# Mutations at the interface between a nanobody and a DUF4015 protein

The target is a DUF4015 domain-containing protein from an Actinomycetes bacterium, and the binder is a nanobody (VHH).

Target sequence: MPRRISRYVDTVYPMAYPSHYNPGEYGIASPDDAPGITVSRSLADFRRALEGRKTRLVPWLQDFSLGRTYTLTDVEEQIAAARAHHTQGFLLWNPLGVYTPGALAP

Starting nanobody sequence: QVQLVESGGGLVQAEGSLRLSCLVSGDIFSNSDMGWYRQAPGKQREFVARIFMFGNTHYADSVRGRFTISKDNSKKTLYLQMGSLQPEDTAVYYCRLMDFRSYWGQGTQVTVSS

Predicted complex (target, then binder):
């Protein structure tokens, strides 16, 4: 695929839910137990895949429990990872209280 | 309604090759992460390979270098090219499409004889 300088901007919303990752992905023994590192390595990987494009990255992060209980700390680790990767915001997914992108944007 | 149908499994000799296909019905194929998983009798389902919506890929260590995951958006089909097959690759292989929830196929049997 040829790489070129993009003349337009789009926004993508990848789902980076640690509970959806498998043992060993990104070299992480238990991604579900390491939400910050899992999100961080996912975002790095997505940026490499999007290299050369002017694409805004706004990840969906996990605010739900699957397999184990996710606490405020687990959510905060993911948010910190998104901020460290300078994403254009983030969205929190909770099956009982779905957030829309516009409702969370500043 | 999303449905995933695997095909391409069968009996193959060790060191042989197979190509699995997973045809997806529905409109969410292009923007979803997808993967292949496998389950041998008496074992838990394990991860094999994953392709993200942006085309980047992951592999379990046991298959890296031997298997290649790919997709064809125009055909709404996920592929797994399996090479250098060994008896320990014997399993039912499932495709998975990940959107806000997971969708699973019914599986296709791969049997590798010595």
């Amino acid at each position: 695929m040829p790489r070129r300088i993009s003349r337009y901007v789009d926004t993508v919303y990848p789902m980076a839910y640690p509970s959806h990752y498998n043992p060993g992905e990104y070299g992480i023994a238990s991604p579900d137990d390491a939400p910050g590192i899992t999100v961080s390595r996912s975002l790095a990987d997505f940026r490499r895949a999007l290299e050369g494009r002017k694409t805004r990255l706004v990840p969906w992060l996990q605010d739900f429990s699957l397999g184990r209980t996710y606490t405020l700390t687990d959510v905060e680790e993911q948010i910190a990872a998104a901020r460290a990767h300078h994403t254009q915001g983030f969205l929190l997914w909770n099956p009982l209280g779905v957030y829309t992108p516009g409702a969370l944007a500043p | 309604q999303v449905q995933l149908v695997e095909s391409g499994g069968g009996l193959v000799q060790a060191e042989g090759s197979l190509r699995l296909s997973c045809l997806v019905s529905g409109d969410i194929f292009s923007n979803s992460d997808m993967g292949w998983y496998r389950q041998a009798p008496g074992k838990q389902r394990e991860f094999v390979a994953r392709i993200f919506m942006f085309g980047n890929t992951h592999y379990a260590d046991s298959v890296r270098g031997r298997f290649t995951i790919s997709k064809d958006n125009s055909k709404k089909t996920l592929y797994l090219q399996m090479g250098s097959l060994q008896p320990e690759d014997t399993a039912v292989y499932y495709c998975r499409l990940m959107d806000f929830r997971s969708y699973w196929g019914q599986g296709t049997q791969v049997t590798v004889s010595s």

Residues are numbered sequentially along each chain, without an antibody scheme. The site on the target includes a hydrophobic patch (V12, P14, F46, L50) bordered by the helical D45 and A49, a more polar stretch (H20, Y21, N22, E25, Y26), and a nonpolar area around W93. All structures and outcomes here are computed rather than measured, with each mutation judged from a predicted interface.

In the starting nanobody, framework residues Y37 and F47 meet target N22. CDR2 lays F52, M53 and F54 on the hydrophobic patch and forms hydrogen bonds through R50, N56 and H58, while F100 in CDR3 reaches target W93. Each mutant is compared with the baseline, the best design up to that point.

## H58N, M98F and F100Y

Combining H58N in CDR2 with M98F and F100Y in CDR3 is predicted to boost binding. N58 keeps the hydrogen bond to target E25 but gives up those to Y26 and D45, and binder R50 loses its salt bridge to E25. In exchange, F98 rests against target H20, which methionine only grazed, and binder D99 and Y100 form backbone hydrogen bonds with that histidine. The ring at position 100 stays on target W93 while trading M15 and W60 for F64 and P95.

A better-seated CDR3 may outweigh the polar losses, although no single mutation can be credited. All three enter the baseline.

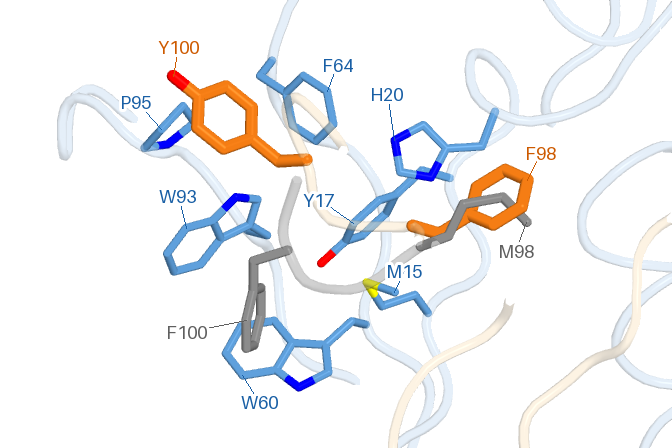
F100Y and M98F near target H20, F64, W93 and P95, with old side chains in gray, new ones in orange and target residues in blue. In every panel, a dashed line is a polar contact in that particular model; the description keeps to bonds found in a majority of the models.

## N56S, D99N and S102R

With N56S in CDR2 and D99N and S102R in CDR3, the modelled interface deteriorates sharply. In the baseline, N56 hydrogen-bonds to target D45, D99 has its backbone bond to target H20, and S102 lies at the edge of that histidine. The mutant cannot be placed reliably. Serine may be too short to reach D45, or the more positive CDR3 may be unfavorable.

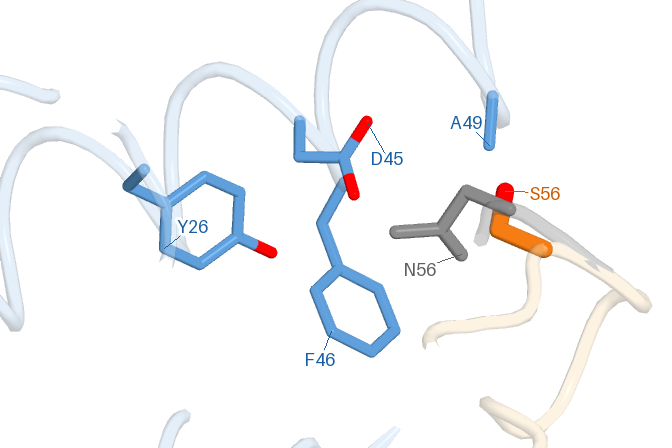
N56S beside target Y26, D45, F46 and A49.

## F54M

The CDR2 mutation F54M is predicted to strengthen binding. Phenylalanine touches target V12, P14, F46, L50 and L57, whereas methionine here retains P14, F46 and L50. The smaller footprint does not itself explain the gain, but a flexible hydrophobic chain may fit this patch more easily than a rigid ring. M54 is carried forward.

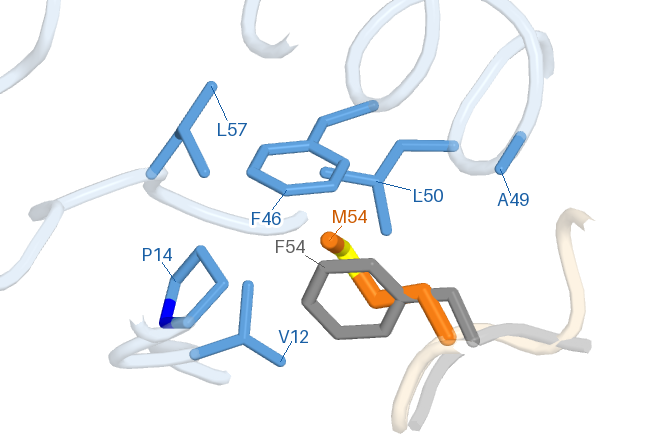
F54M among target V12, P14, F46, L50 and L57.

## R96V

R96V, at the start of CDR3, is predicted to diminish binding greatly. The arginine only brushes target H20, yet the valine mutant has no dependable binding orientation. Direct contacts do not account for this, and R96 may instead support the shape of the loop.

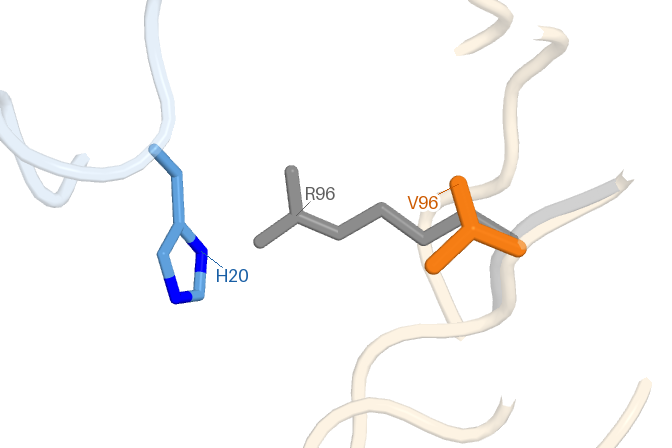
R96V near target H20, with the mutant superposed on the baseline pose.

## F52L and N58Q

Together, the CDR2 mutations F52L and N58Q are predicted to weaken binding severely. Baseline F52 lies against target Y21 and F46, and N58 hydrogen-bonds to target E25. The mutant's placement is uncertain. Leucine removes a ring from an aromatic cluster and glutamine moves the amide outward, so either could be responsible.

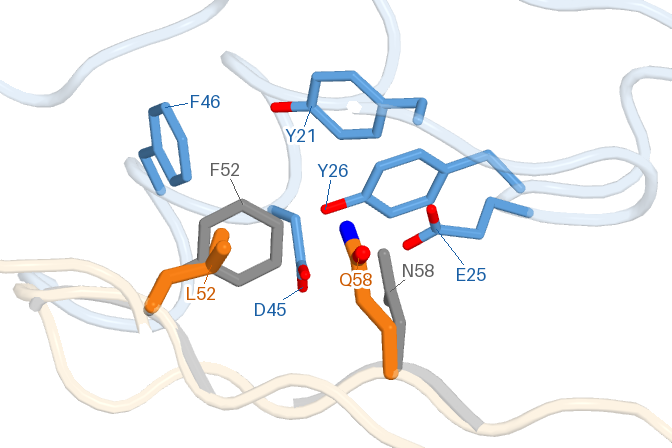
N58Q and F52L overlaid on the baseline pose, with target Y21, E25, Y26 and F46.

## N56H

The modelled interface deteriorates with N56H in CDR2. Histidine still touches target D45, F46 and A49 but lacks the asparagine's hydrogen bond to D45. Nearby, binder M53 gains contact with target F46, while M54 leaves target P14. The compact amide appears to provide a bonding geometry that the larger ring does not reproduce, and N56 stays.

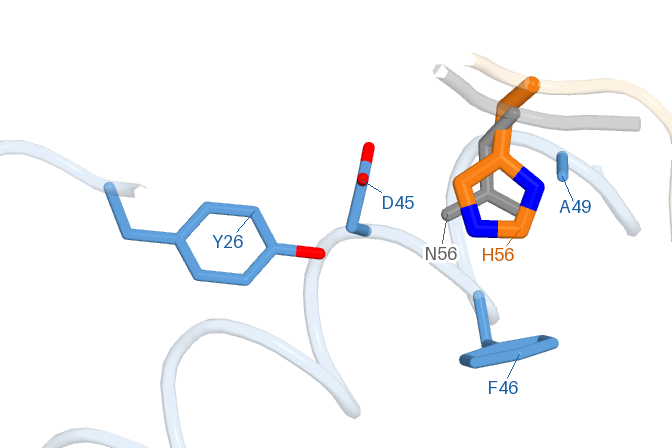
N56H with target Y26, D45, F46 and A49.

## F52A

Truncating a CDR2 side chain through F52A is predicted to diminish binding substantially. No reliable complex emerges, and a methyl group is unlikely to span target Y21 and F46 as the phenyl ring does. This single mutation suggests that F52 is an important link between the polar stretch and the hydrophobic patch.

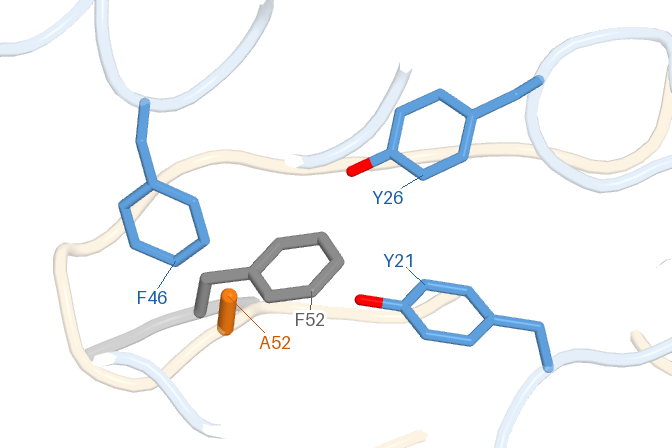
F52A facing target Y21, Y26 and F46.

## N56D, D99F and Y100N

When N56D in CDR2 accompanies D99F and Y100N in CDR3, the modelled interface deteriorates markedly. The new contacts are too uncertain to read. Aspartate at 56 would put a negative charge beside target D45, and asparagine at 100 would remove the ring lying on target F64, W93 and P95. D99F might also disturb the backbone bond to target H20.

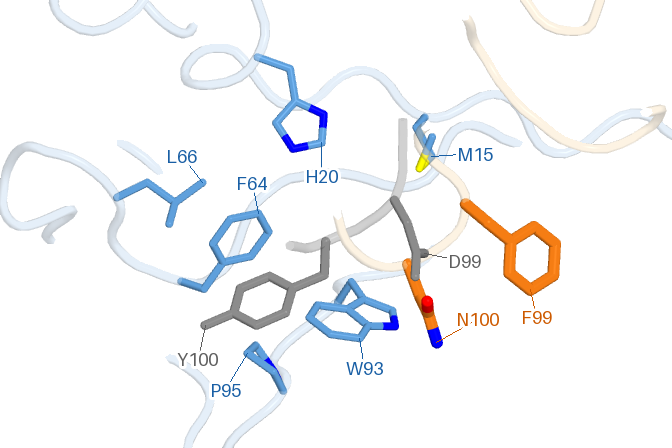
Y100N and D99F placed on the baseline pose, near target H20, F64, W93 and P95.

## M54W

M54W in CDR2 is predicted to weaken binding greatly. Methionine fits against target P14, F46 and L50, whereas tryptophan leaves the nanobody without a well-defined position. Since methionine also outperforms phenylalanine, the patch seems to have limited room for bulky, rigid side chains.

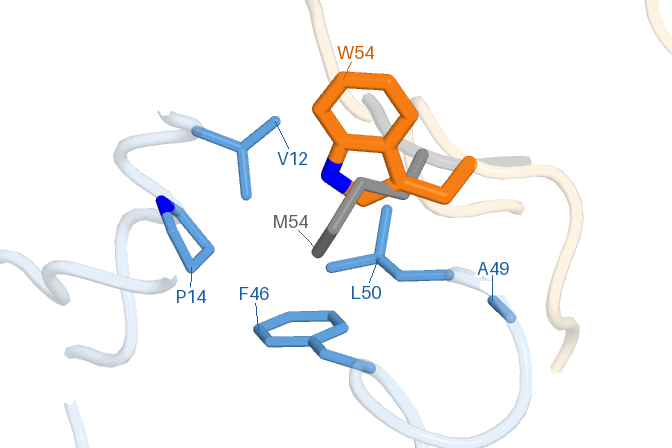
M54W at target V12, P14, F46 and L50.

## N56L and D99Y

Pairing N56L in CDR2 with D99Y in CDR3 is predicted to diminish binding sharply. The model finds no convincing arrangement for this mutant. Leucine resembles asparagine in size, but its side chain cannot hydrogen-bond to target D45, and tyrosine could reshape the loop where D99 meets target H20. The two effects cannot be separated.

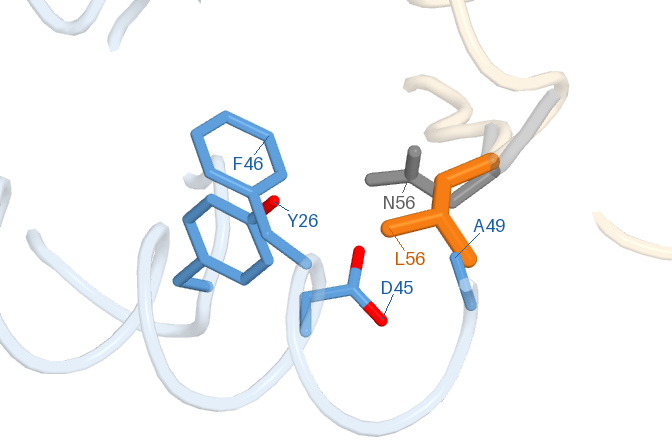
N56L superposed on the baseline pose, with target Y26, D45, F46 and A49.

## R96G and Y100T

The CDR3 mutations R96G and Y100T make the modelled interface deteriorate severely. With no trustworthy geometry, an explanation rests on the old contacts. Threonine is probably too small to cover target F64, W93 and P95 as tyrosine does. Glycine may loosen the loop, in keeping with a structural role for R96 beyond its marginal contact with target H20.

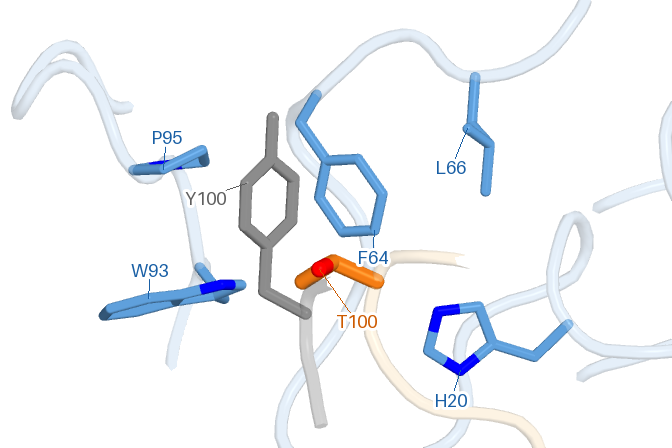
Y100T beside target H20, F64, W93 and P95.

## R50Y, N56A and F98T

A mutant carrying R50Y and N56A in CDR2 and F98T in CDR3 is predicted to weaken binding drastically. In the baseline, R50 hydrogen-bonds to the backbone of target H20 and leans on Y21, N56 bonds to target D45, and F98 covers H20. All these interactions are put at risk, but the mutant's orientation is too uncertain to show which matters most.

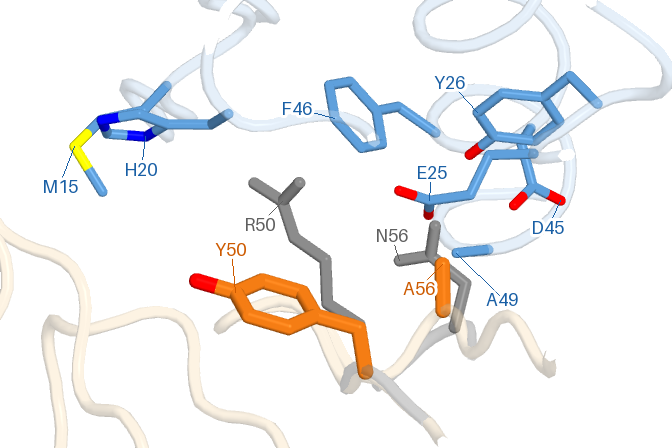
R50Y and N56A overlaid on the baseline pose, near target H20, E25, D45 and F46.

## F98T

On its own, F98T in CDR3 is predicted to diminish binding greatly. Threonine still touches target H20, but binder D99 loses its backbone bond to that residue, R50 leaves target Y21, and Y100 leaves target F64. A new contact between binder F52 and target Y26 does not compensate. The phenyl ring therefore seems to position its neighbours as well as meeting the histidine.

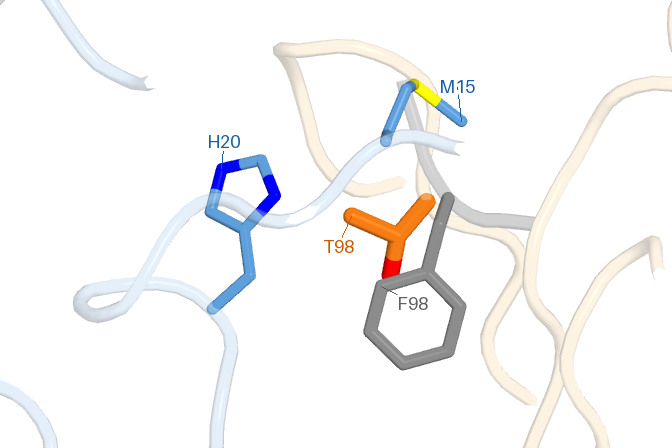
F98T next to target M15 and H20.

## R96K, Y100F and S102Y

With R96K, Y100F and S102Y, all in CDR3, the modelled interface deteriorates. Y102 goes beyond serine's faint contact, bonding to the backbone of target S19 and touching H20 and L66. However, K96 has no persistent partner, F100 keeps only target W93 and loses the backbone bond to H20, and binder R50 leaves target Y21. The peripheral gains apparently fail to offset these losses, and the baseline is retained.

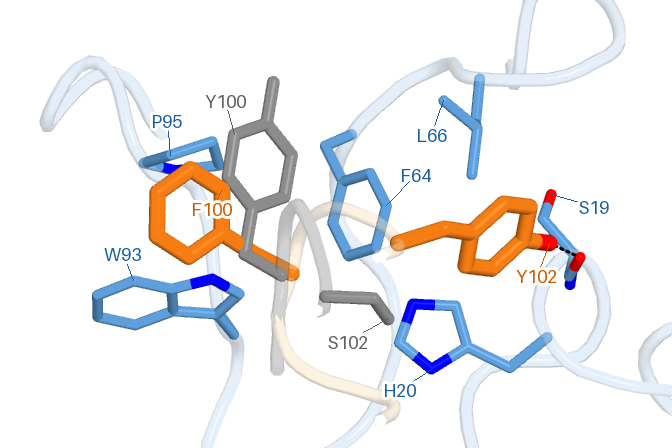
Y100F and S102Y with target S19, H20, L66 and W93.

## D33G and Y100W

With D33G in CDR1 and Y100W in CDR3, the modelled interface improves. D33 only skims target M15, and glycine makes no lasting contact. W100 preserves the backbone bond to target H20 and the packing against F64, W93 and P95, so the contacts alone do not explain the gain. The larger indole may cover the same surface more fully, or removing a charge near target M15 may help. Both mutations join the baseline.

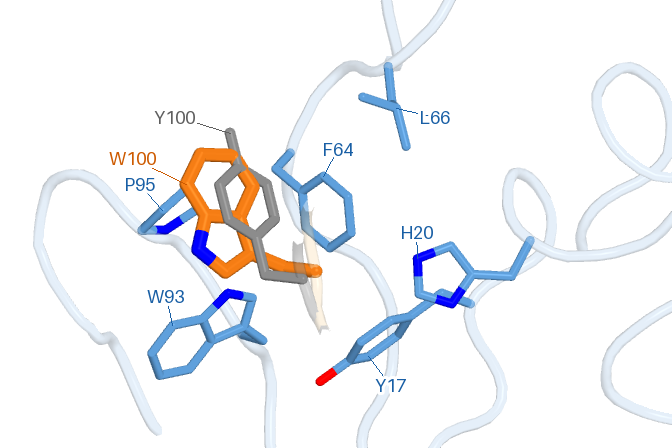
Y100W among target Y17, H20, F64, W93 and P95.

## N58V

N58V in CDR2 is predicted to weaken binding substantially. Valine remains against target E25 and Y26, and binder F52 gains contact with Y26, but the hydrogen bond to E25 disappears. Both histidine and asparagine supply that bond, which suggests that the carboxylate needs a polar partner here. N58 is kept.

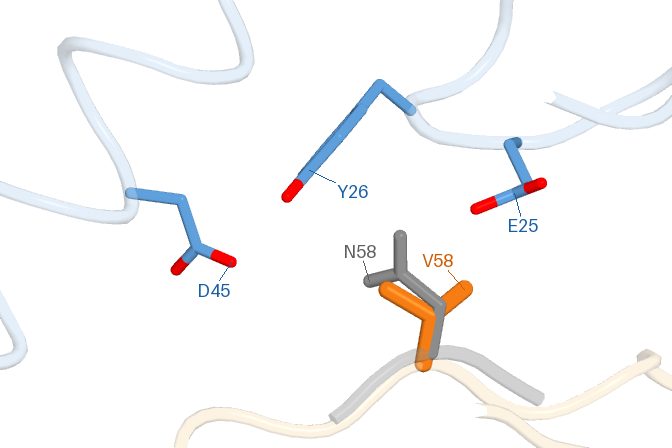
N58V beside target E25, Y26 and D45.

## The design with D33G, F54M, H58N, M98F and F100W

The best design overall is the baseline reached with D33G and Y100W. Relative to the start, its five mutations are predicted to strengthen binding greatly.

Final nanobody sequence: QVQLVESGGGLVQAEGSLRLSCLVSGDIFSNSGMGWYRQAPGKQREFVARIFMMGNTNYADSVRGRFTISKDNSKKTLYLQMGSLQPEDTAVYYCRLFDWRSYWGQGTQVTVSS

Its interface is modelled with confidence. In this model, binder R50 again forms a salt bridge with target E25, and M54 also reaches target V12.

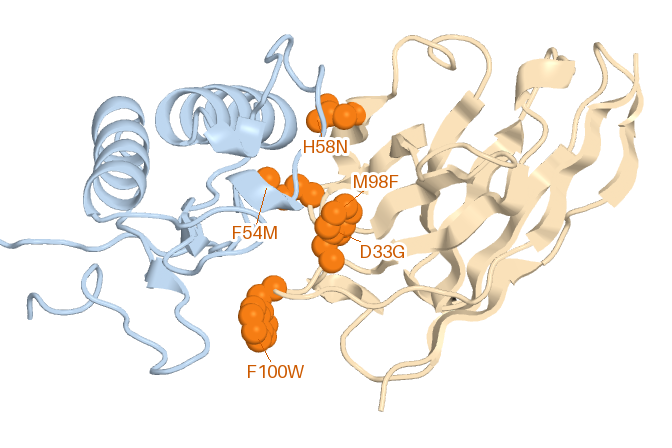
The final complex, with the target in pale blue, the binder in pale orange and side chains that differ from the start as orange spheres.

## What the target asks of a binder

In CDR2, the predictions favor an aromatic F52 against target Y21 and F46, a flexible hydrophobic M54 on the patch around target P14 and L50, and compact hydrogen-bond donors, N56 and N58, facing target D45 and E25. Binder R50 ties this loop to target H20 and E25, although it is never varied alone. The contacts of binder Y37, F47 and M53 are present in both starting and final designs but remain untested.

In CDR3, they favor F98 on target H20, backbone hydrogen bonds to that histidine from positions 99 and 100, and a large aromatic at 100 over target F64, W93 and P95. Tryptophan does best there, tested only alongside G33. R96 is worth keeping despite its slight contact, and so is D99, though the evidence for it comes only from combined mutations.

The predictions disfavor shrinking F52 or F98, placing tryptophan at 54, replacing R96 with a small residue, and trading the hydrogen bonds at 56 or 58 for packing alone.